Side-chain preferences of a minibinder directed at a Mycenaceae DRBM domain-containing protein

The target is a DRBM domain-containing protein from Mycenaceae, represented by this sequence: MASSVTRMNNYLQSKGQAHLLSWSESSSGPSNQIAWTIQCKVDGDVLGTGVADTKASAREAAASQALQTLGL

The starting design is a minibinder of 79 residues: MSEAEILLYELEHSKDKKAVVKKLAKFFSKQPNSPYGREILELAQKIIKAGSASPHDLDDLGVAVQDFLVQEEIRQAAQ

Folding the sequences together gives this model.
Amino acid sequence: MASSVTRMNNYLQSKGQAHLLSWSESSSGPSNQIAWTIQCKVDGDVLGTGVADTKASAREAAASQALQTLGL
Amino acid sequence: MSEAEILLYELEHSKDKKAVVKKLAKFFSKQPNSPYGREILELAQKIIKAGSASPHDLDDLGVAVQDFLVQEEIRQAAQ
């Protein structure tokens, strides 16, 4: 089963648009309780946002929402 | 589920982060030609040598493993 980040990459690659995928990252909280907010962007447009206590999980959540935005 | 997928899950959920980091170092030491494997091994070895895992280093390691998995899954889907 492919992760949401993988599915976003595959979708965009099939359209020749994989290079348009980018991520914004911001963090908050003390260094031992960091919360990451990550936005999944295509060509500068925010398609999904994820919040998690690790960057990897936040990226996965953002990608999952972006897939929903795209109807995928 | 691949071993790298299991290890990323453990890195995020395990109470014993150091054990998972050691498993990652072992797994990626067997990946000599992987561009992602060198970075992952370097990060894992840094944590092992320090004797403790800072949150930043664990996040960097997790993202590096996630990127490896993304590229492997893309490569497999292209076959």
């Amino acid at each position: 089963m492919a992760s949401s980040v993988t599915r976003m990459n595959n979708y965009l690659q099939s359209k020749g648009q994989a290079h348009l995928l980018s991520w914004s990252e911001s963090s908050s909280g003390p260094s031992n309780q960091i919360a990451w907010t990550i936005q999944c962007k295509v060509d500068g447009d925010v398609l999904g946002t994820g919040v998690a206590d690790t960057k990897a999980s936040a990226r996965e959540a953002a990608a999952s929402q972006a897939l929903q935005t795209l109807g995928l | 589920m691949s071993e790298a997928e299991i290890l990323l899950y453990e890195l995020e959920h395990s109470k014993d982060k150091k054990a998972v980091v050691k498993k990652l170092a072992k797994f990626f030491s067997k990946q000599p030609n992987s561009p992602y494997g060198r970075e992952i091994l370097e990060l894992a070895q840094k944590i092992i040598k320090a004797g403790s895992a800072s949150p930043h280093d664990l996040d960097d390691l997790g993202v590096a493993v996630q990127d490896f998995l993304v590229q492997e899954e893309i490569r497999q889907a292209a076959q």

The site combines a helical stretch of the target bearing Val5, Thr6, Asn9 and Gln13, another bearing Lys55, Ala56, Ser57 and Arg59, and a strand bearing Trp36. Ala2, Ser31, Ile34 and Thr54 lie in adjoining loops. The starting binder meets this surface mainly with helix 4, from Asp59 to Ile74, while its helix 1 contributes Glu12.

Nothing here rests on measurement: structures and outcomes alike are computed. Each variant is made from, and compared with, the best design so far, called the template.

1. Predicted binding after p.Asp59Arg + p.Glu73Ser is worse than that of the template, which is retained. In helix 4 of the template, Asp59 lies against target Trp36 and Lys55, hydrogen bonding to the former and to the backbone of the latter, while binder Glu73 rests on target Thr6. The variant cannot be placed reliably on the target, so its contacts are unknown. A long, positive arginine beside target Lys55 is a plausible liability, but the two edits are not separated.

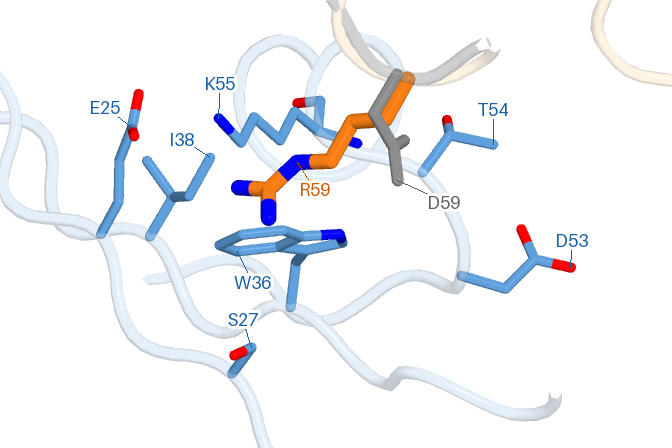
Binder edit p.Asp59Arg, laid onto the template's pose near target Trp36, Thr54 and Lys55, with the old side chain in gray, the new one in orange and target residues in blue. Only one of the repeated predictions is pictured each time, with dashes for its possible hydrogen bonds; some don't hold up in repeat predictions, and the text doesn't count them.

2. According to the predictions, p.Val63Asn appears to compromise binding, and it is discarded. Binder Val63, in helix 4, packs against target Lys55, whereas the asparagine variant yields no dependable arrangement. Lysine has a long hydrocarbon stem beneath its charge, which probably suits a nonpolar neighbour better than an amide in need of hydrogen-bonding partners.

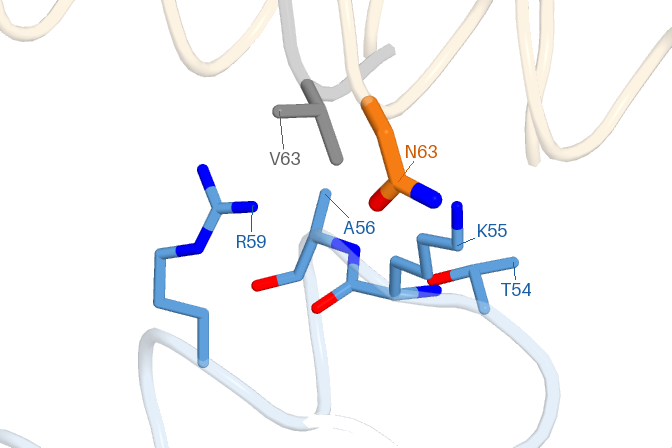
Binder edit p.Val63Asn with target Thr54, Lys55, Ala56 and Arg59.

3. Carrying p.His56Tyr + p.Glu73Tyr, the design is predicted to be a stronger binder than the template, and replaces it. Binder His56 only grazes target Ile34, but Tyr56 packs against both Ile34 and Trp36. Further along helix 4, Tyr73 keeps the contact with target Thr6 and reaches Ala2. Elsewhere, binder Glu12 gains packing and a hydrogen bond with target Thr54, and binder Pro55 meets target Ser31. The broad rings plausibly cover more of the site's edges, although neither edit can be credited alone.

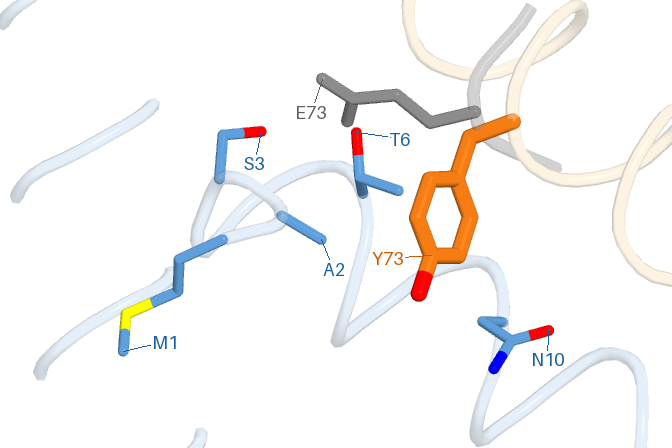
Binder edit p.Glu73Tyr with target Ala2, Thr6 and Asn10.

4. In this model, p.Leu8Arg + p.Glu12Phe appears to leave the binder far worse at binding the target, so the template stands. Both positions lie in helix 1, where Leu8 brushes target Ala56 and Glu12 hydrogen bonds to target Thr54 and Ser57. No credible complex emerges for the variant. Phenylalanine cannot make those bonds, and arginine brings a charge toward a small nonpolar residue; either could contribute.

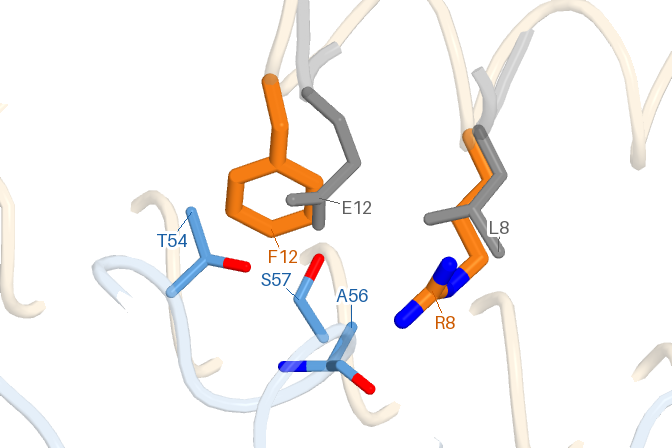
Binder edits p.Leu8Arg + p.Glu12Phe, laid onto the template's pose near target Thr54, Ala56 and Ser57.

5. If p.Asp60Leu is introduced, binding is expected to weaken greatly, and the edit is not kept. Binder Asp60, in helix 4, forms a salt bridge with target Lys55, and with leucine the binder's placement becomes uncertain. Leucine is similarly branched but uncharged, so this single edit suggests that the charge pairing matters.

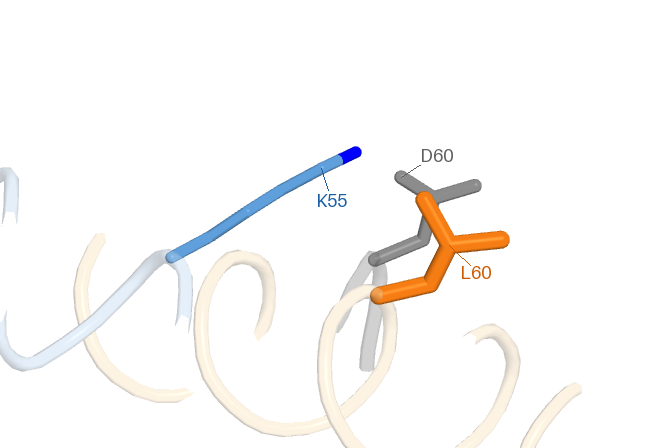
Binder edit p.Asp60Leu with target Lys55.

6. Computed binding after p.Leu69Ile is on par with that of the template, which remains unchanged. Both isomers make only glancing contact with target Thr6 from helix 4. Moving a methyl branch at this marginal position apparently changes little that the target encounters.

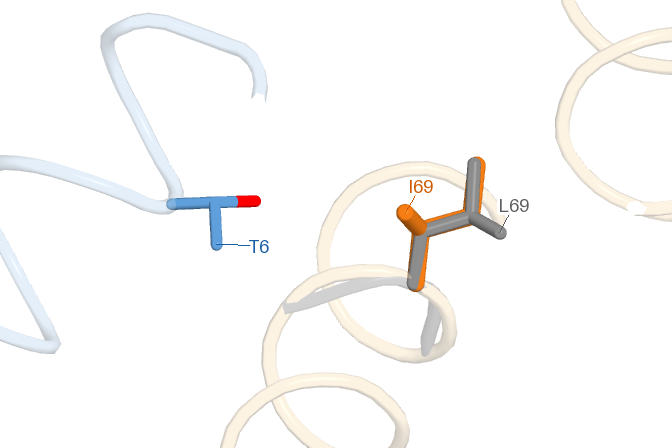
Binder edit p.Leu69Ile with target Thr6.

7. By prediction, p.Leu8Gly + p.Glu12Trp appears to compromise binding severely, and neither edit is carried forward. The variant has no trustworthy docked position. Glycine removes the side chain that skims target Ala56 and may loosen binder helix 1. Tryptophan puts a bulky ring where glutamate hydrogen bonds to target Thr54 and Ser57, a polar patch that probably prefers a carboxylate. The effects of the two edits remain confounded.

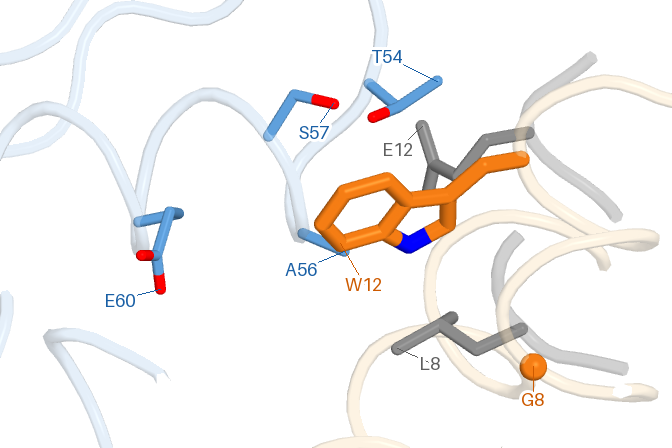
Binder edits p.Leu8Gly + p.Glu12Trp with target Thr54, Ala56, Ser57 and Glu60.

8. Carrying p.Glu12Gln + p.Tyr73Leu, the design is modelled as a far weaker binder than the template and is set aside. The template's bonds from Glu12 to target Thr54 and Ser57, and its packing of Tyr73 on target Ala2 and Thr6, cannot be followed in this poorly defined complex. Glutamine preserves the shape of glutamate but is a weaker hydrogen-bond acceptor, and leucine lacks the reach of tyrosine. The loss may reflect either difference or both.

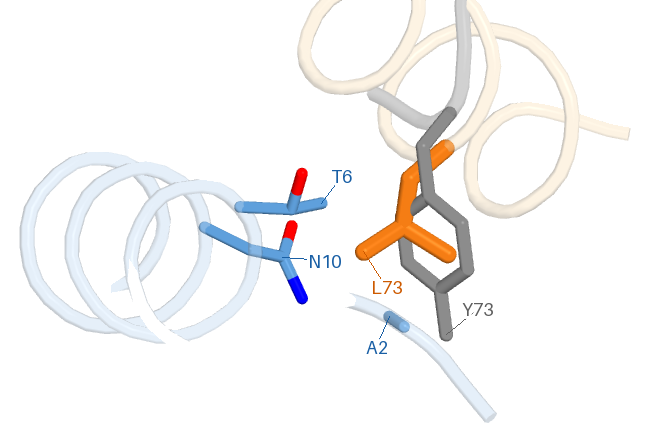
Binder edit p.Tyr73Leu with target Ala2, Thr6 and Asn10.

9. In the model, p.Tyr56His + p.Asp67Ser appears to leave the binder much worse at binding, and the template is retained. The edits remove the tyrosine that lies against target Ile34 and Trp36 and the carboxylate that pairs with target Arg59, and no reliable new contacts can be assigned. Because the starting design docks with histidine at binder position 56, suspicion falls on the lost salt bridge, though this is an inference from a double edit.

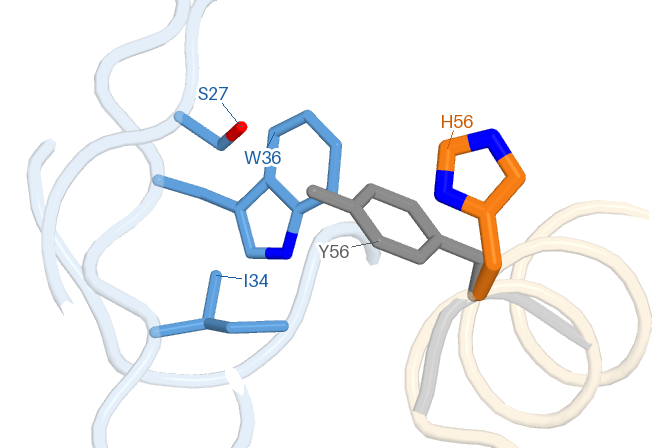
Binder edit p.Tyr56His, laid onto the template's pose near target Ser27, Ile34 and Trp36.

10. If p.Gln66Met is introduced, binding is predicted to weaken sharply, so glutamine stays. From the middle of helix 4, binder Gln66 packs against target Val5, Ala56 and Arg59, and hydrogen bonds to the Ala56 backbone and to Arg59. The methionine variant finds no well-supported position. Since methionine offers comparable bulk without the amide, the hydrogen bonds are probably what it fails to replace.

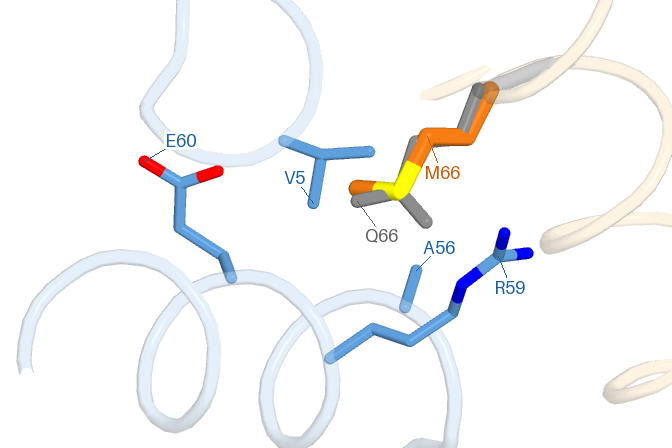
Binder edit p.Gln66Met with target Val5, Ala56, Arg59 and Glu60.

11. Modelled binding after p.Leu8Val + p.Asp60Tyr is far worse than that of the template, and both edits are dropped. Valine shortens a side chain that scarcely reaches target Ala56, while tyrosine removes the charge facing target Lys55. The resulting complex is too uncertain to interpret. The outcome agrees with variant 5 in favoring an acid at binder position 60, although the valine may add to the loss.

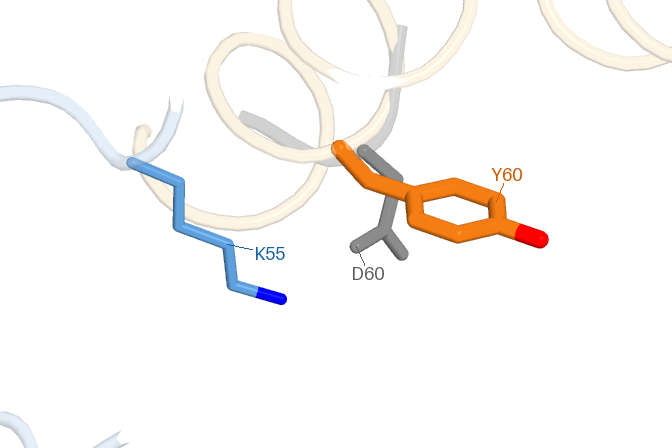
Binder edit p.Asp60Tyr, laid onto the template's pose near target Lys55.

12. According to the computation, p.Ile40Val + p.Leu69Val appears to boost binding, and this variant becomes the template. Binder position 40, in helix 3, has no persistent contact with the target before or after, and Val69 skims target Thr6 just as Leu69 does. Binder Pro55 even loses its packing against target Ser31. The contacts do not explain the gain.

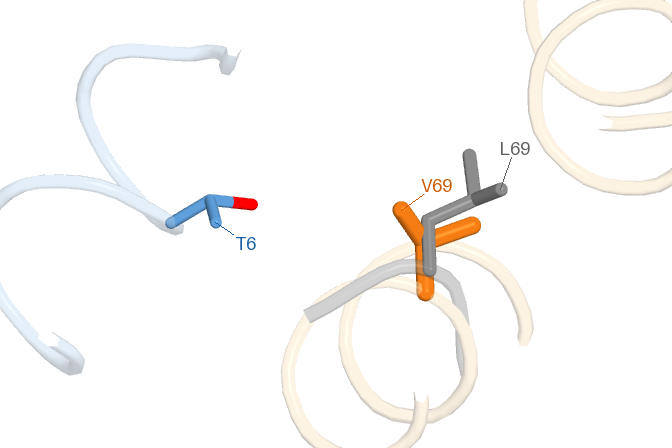
Binder edit p.Leu69Val with target Thr6.

13. Carrying p.Ile74Ser, the design is expected to be a stronger binder than the template, and the edit is kept. Late in helix 4, binder Ile74 lies against target Asn9 and Gln13. Ser74 instead hydrogen bonds to Gln13 through both its side chain and its backbone, while binder Tyr73 loses contact with target Ala2. This amide-bearing end of the site appears to suit a small polar partner better than a branched hydrocarbon, even at some cost in packing.

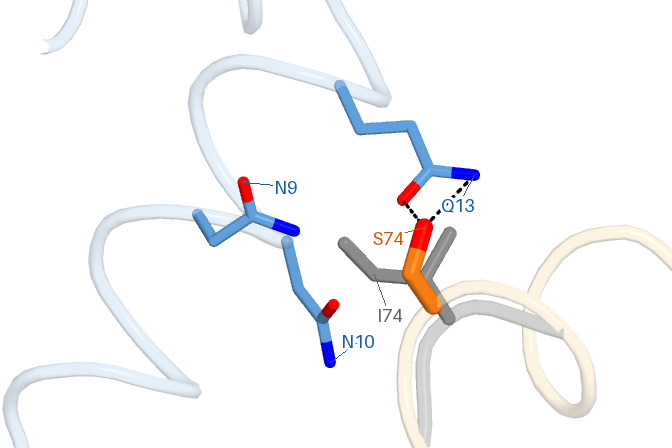
Binder edit p.Ile74Ser with target Asn9, Asn10 and Gln13.

14. In this model, p.Pro32Val + p.Asp59Ser + p.Gln76Lys appears to leave the binder better at binding the target, and all three edits enter the template. Binder positions 32, in a loop, and 76, in helix 4, make no lasting target contact in either form. Binder Ser59 still packs against target Lys55 but gives up the aspartate's hydrogen bonds and its packing on target Trp36. Meanwhile, binder Gln66 gains packing against target Val5, and binder Tyr73 regains target Ala2. A smaller residue at binder position 59 may let the helix settle differently, which would fit the poorer result with arginine in variant 1, but no edit is isolated here.

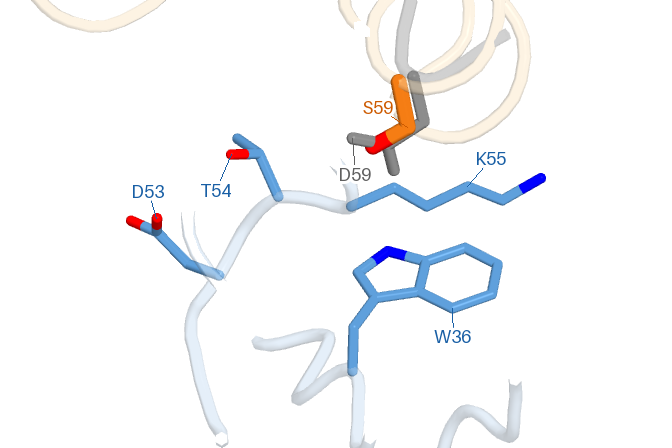
Binder edit p.Asp59Ser with target Trp36, Asp53, Thr54 and Lys55.

15. If p.Gln66Arg + p.Tyr73Phe is introduced, computed binding weakens greatly, and the template stands. The variant cannot be docked with confidence. Arginine replaces the amide that bonds to target Arg59 and the Ala56 backbone, and would bring like charges together. Phenylalanine keeps the ring that covers target Ala2 and Thr6, losing only the hydroxyl. Given variant 10, binder position 66 is the likelier cause, although a role for the hydroxyl is not excluded.

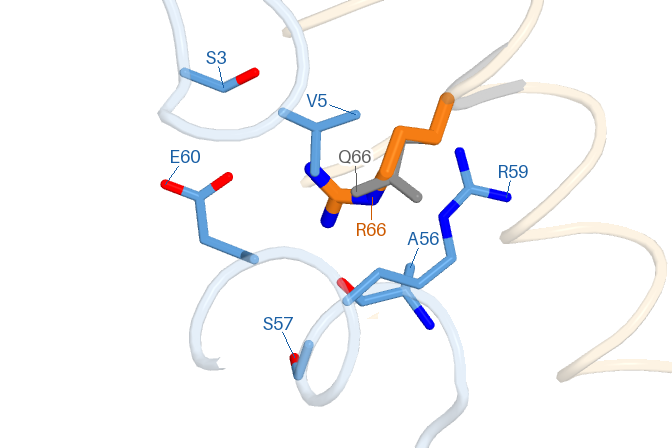
Binder edit p.Gln66Arg, laid onto the template's pose near target Val5, Ala56, Arg59 and Glu60.

16. Predicted binding after p.Leu8Phe is better than that of the template, and the edit is adopted. Where binder Leu8 only brushes target Ala56, Phe8 packs against it, and binder Ser59 gains a hydrogen bond to the backbone of target Lys55. The larger ring plausibly fills the space between helix 1 and the alanine methyl group. Arginine, glycine and valine at binder position 8 each come with a second edit, so only this variant tests the position alone.

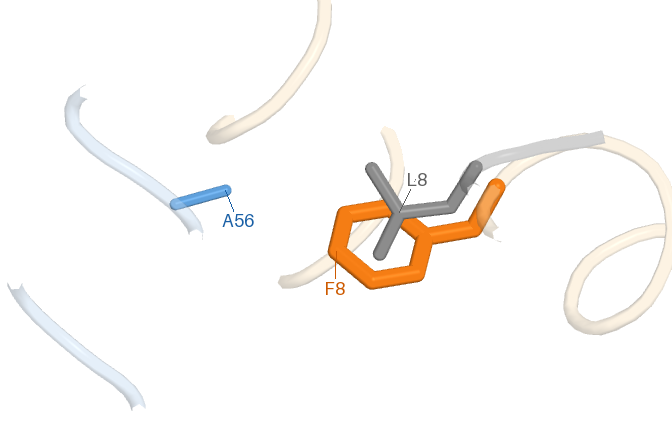
Binder edit p.Leu8Phe with target Ala56.

Variant 16 is the best design overall, with this sequence: MSEAEILFYELEHSKDKKAVVKKLAKFFSKQVNSPYGREVLELAQKIIKAGSASPYDLSDLGVAVQDFVVQEYSRKAAQ

It carries p.Leu8Phe + p.Pro32Val + p.Ile40Val + p.His56Tyr + p.Asp59Ser + p.Leu69Val + p.Glu73Tyr + p.Ile74Ser + p.Gln76Lys. Its predicted binding is far better than that of the starting design, and its interface is modelled with confidence. In this complex, binder Ser59 also packs against and hydrogen bonds to target Trp36, and binder Pro55 rests on target Ile34.

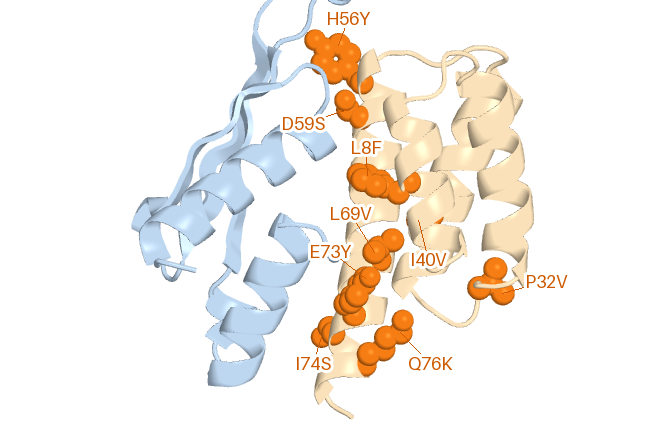
The whole final complex, with the target in pale blue, the binder in pale orange and side chains that differ from the starting design as orange spheres.

For this target, the predictions favor a binder whose helix 4 presents a polar centre: Asp60 and Asp67 to pair with target Lys55 and Arg59, and Gln66 to bond with target Arg59 and the Ala56 backbone. Nonpolar binder residues pack alongside, Val63 against target Lys55 and Arg59, and Val70, which is never varied, against target Val5, Thr6 and Asn9. Around this centre, the predictions favor aromatic rings at binder position 8, facing target Ala56, and, as a jointly introduced pair, at 56 and 73, facing target Ile34 and Trp36, and Ala2 and Thr6, respectively. A small hydroxyl side chain suits binder position 74, opposite target Gln13. Serine at binder position 59 and glutamate at 12 are also favored, on the evidence of combined edits only. The changes to avoid are hydrophobic replacements for binder Asp60 or Gln66 and a polar amide in place of Val63, and, less certainly, loss of the carboxylates at binder positions 12 and 67 or an arginine placed beside target Lys55 or Arg59.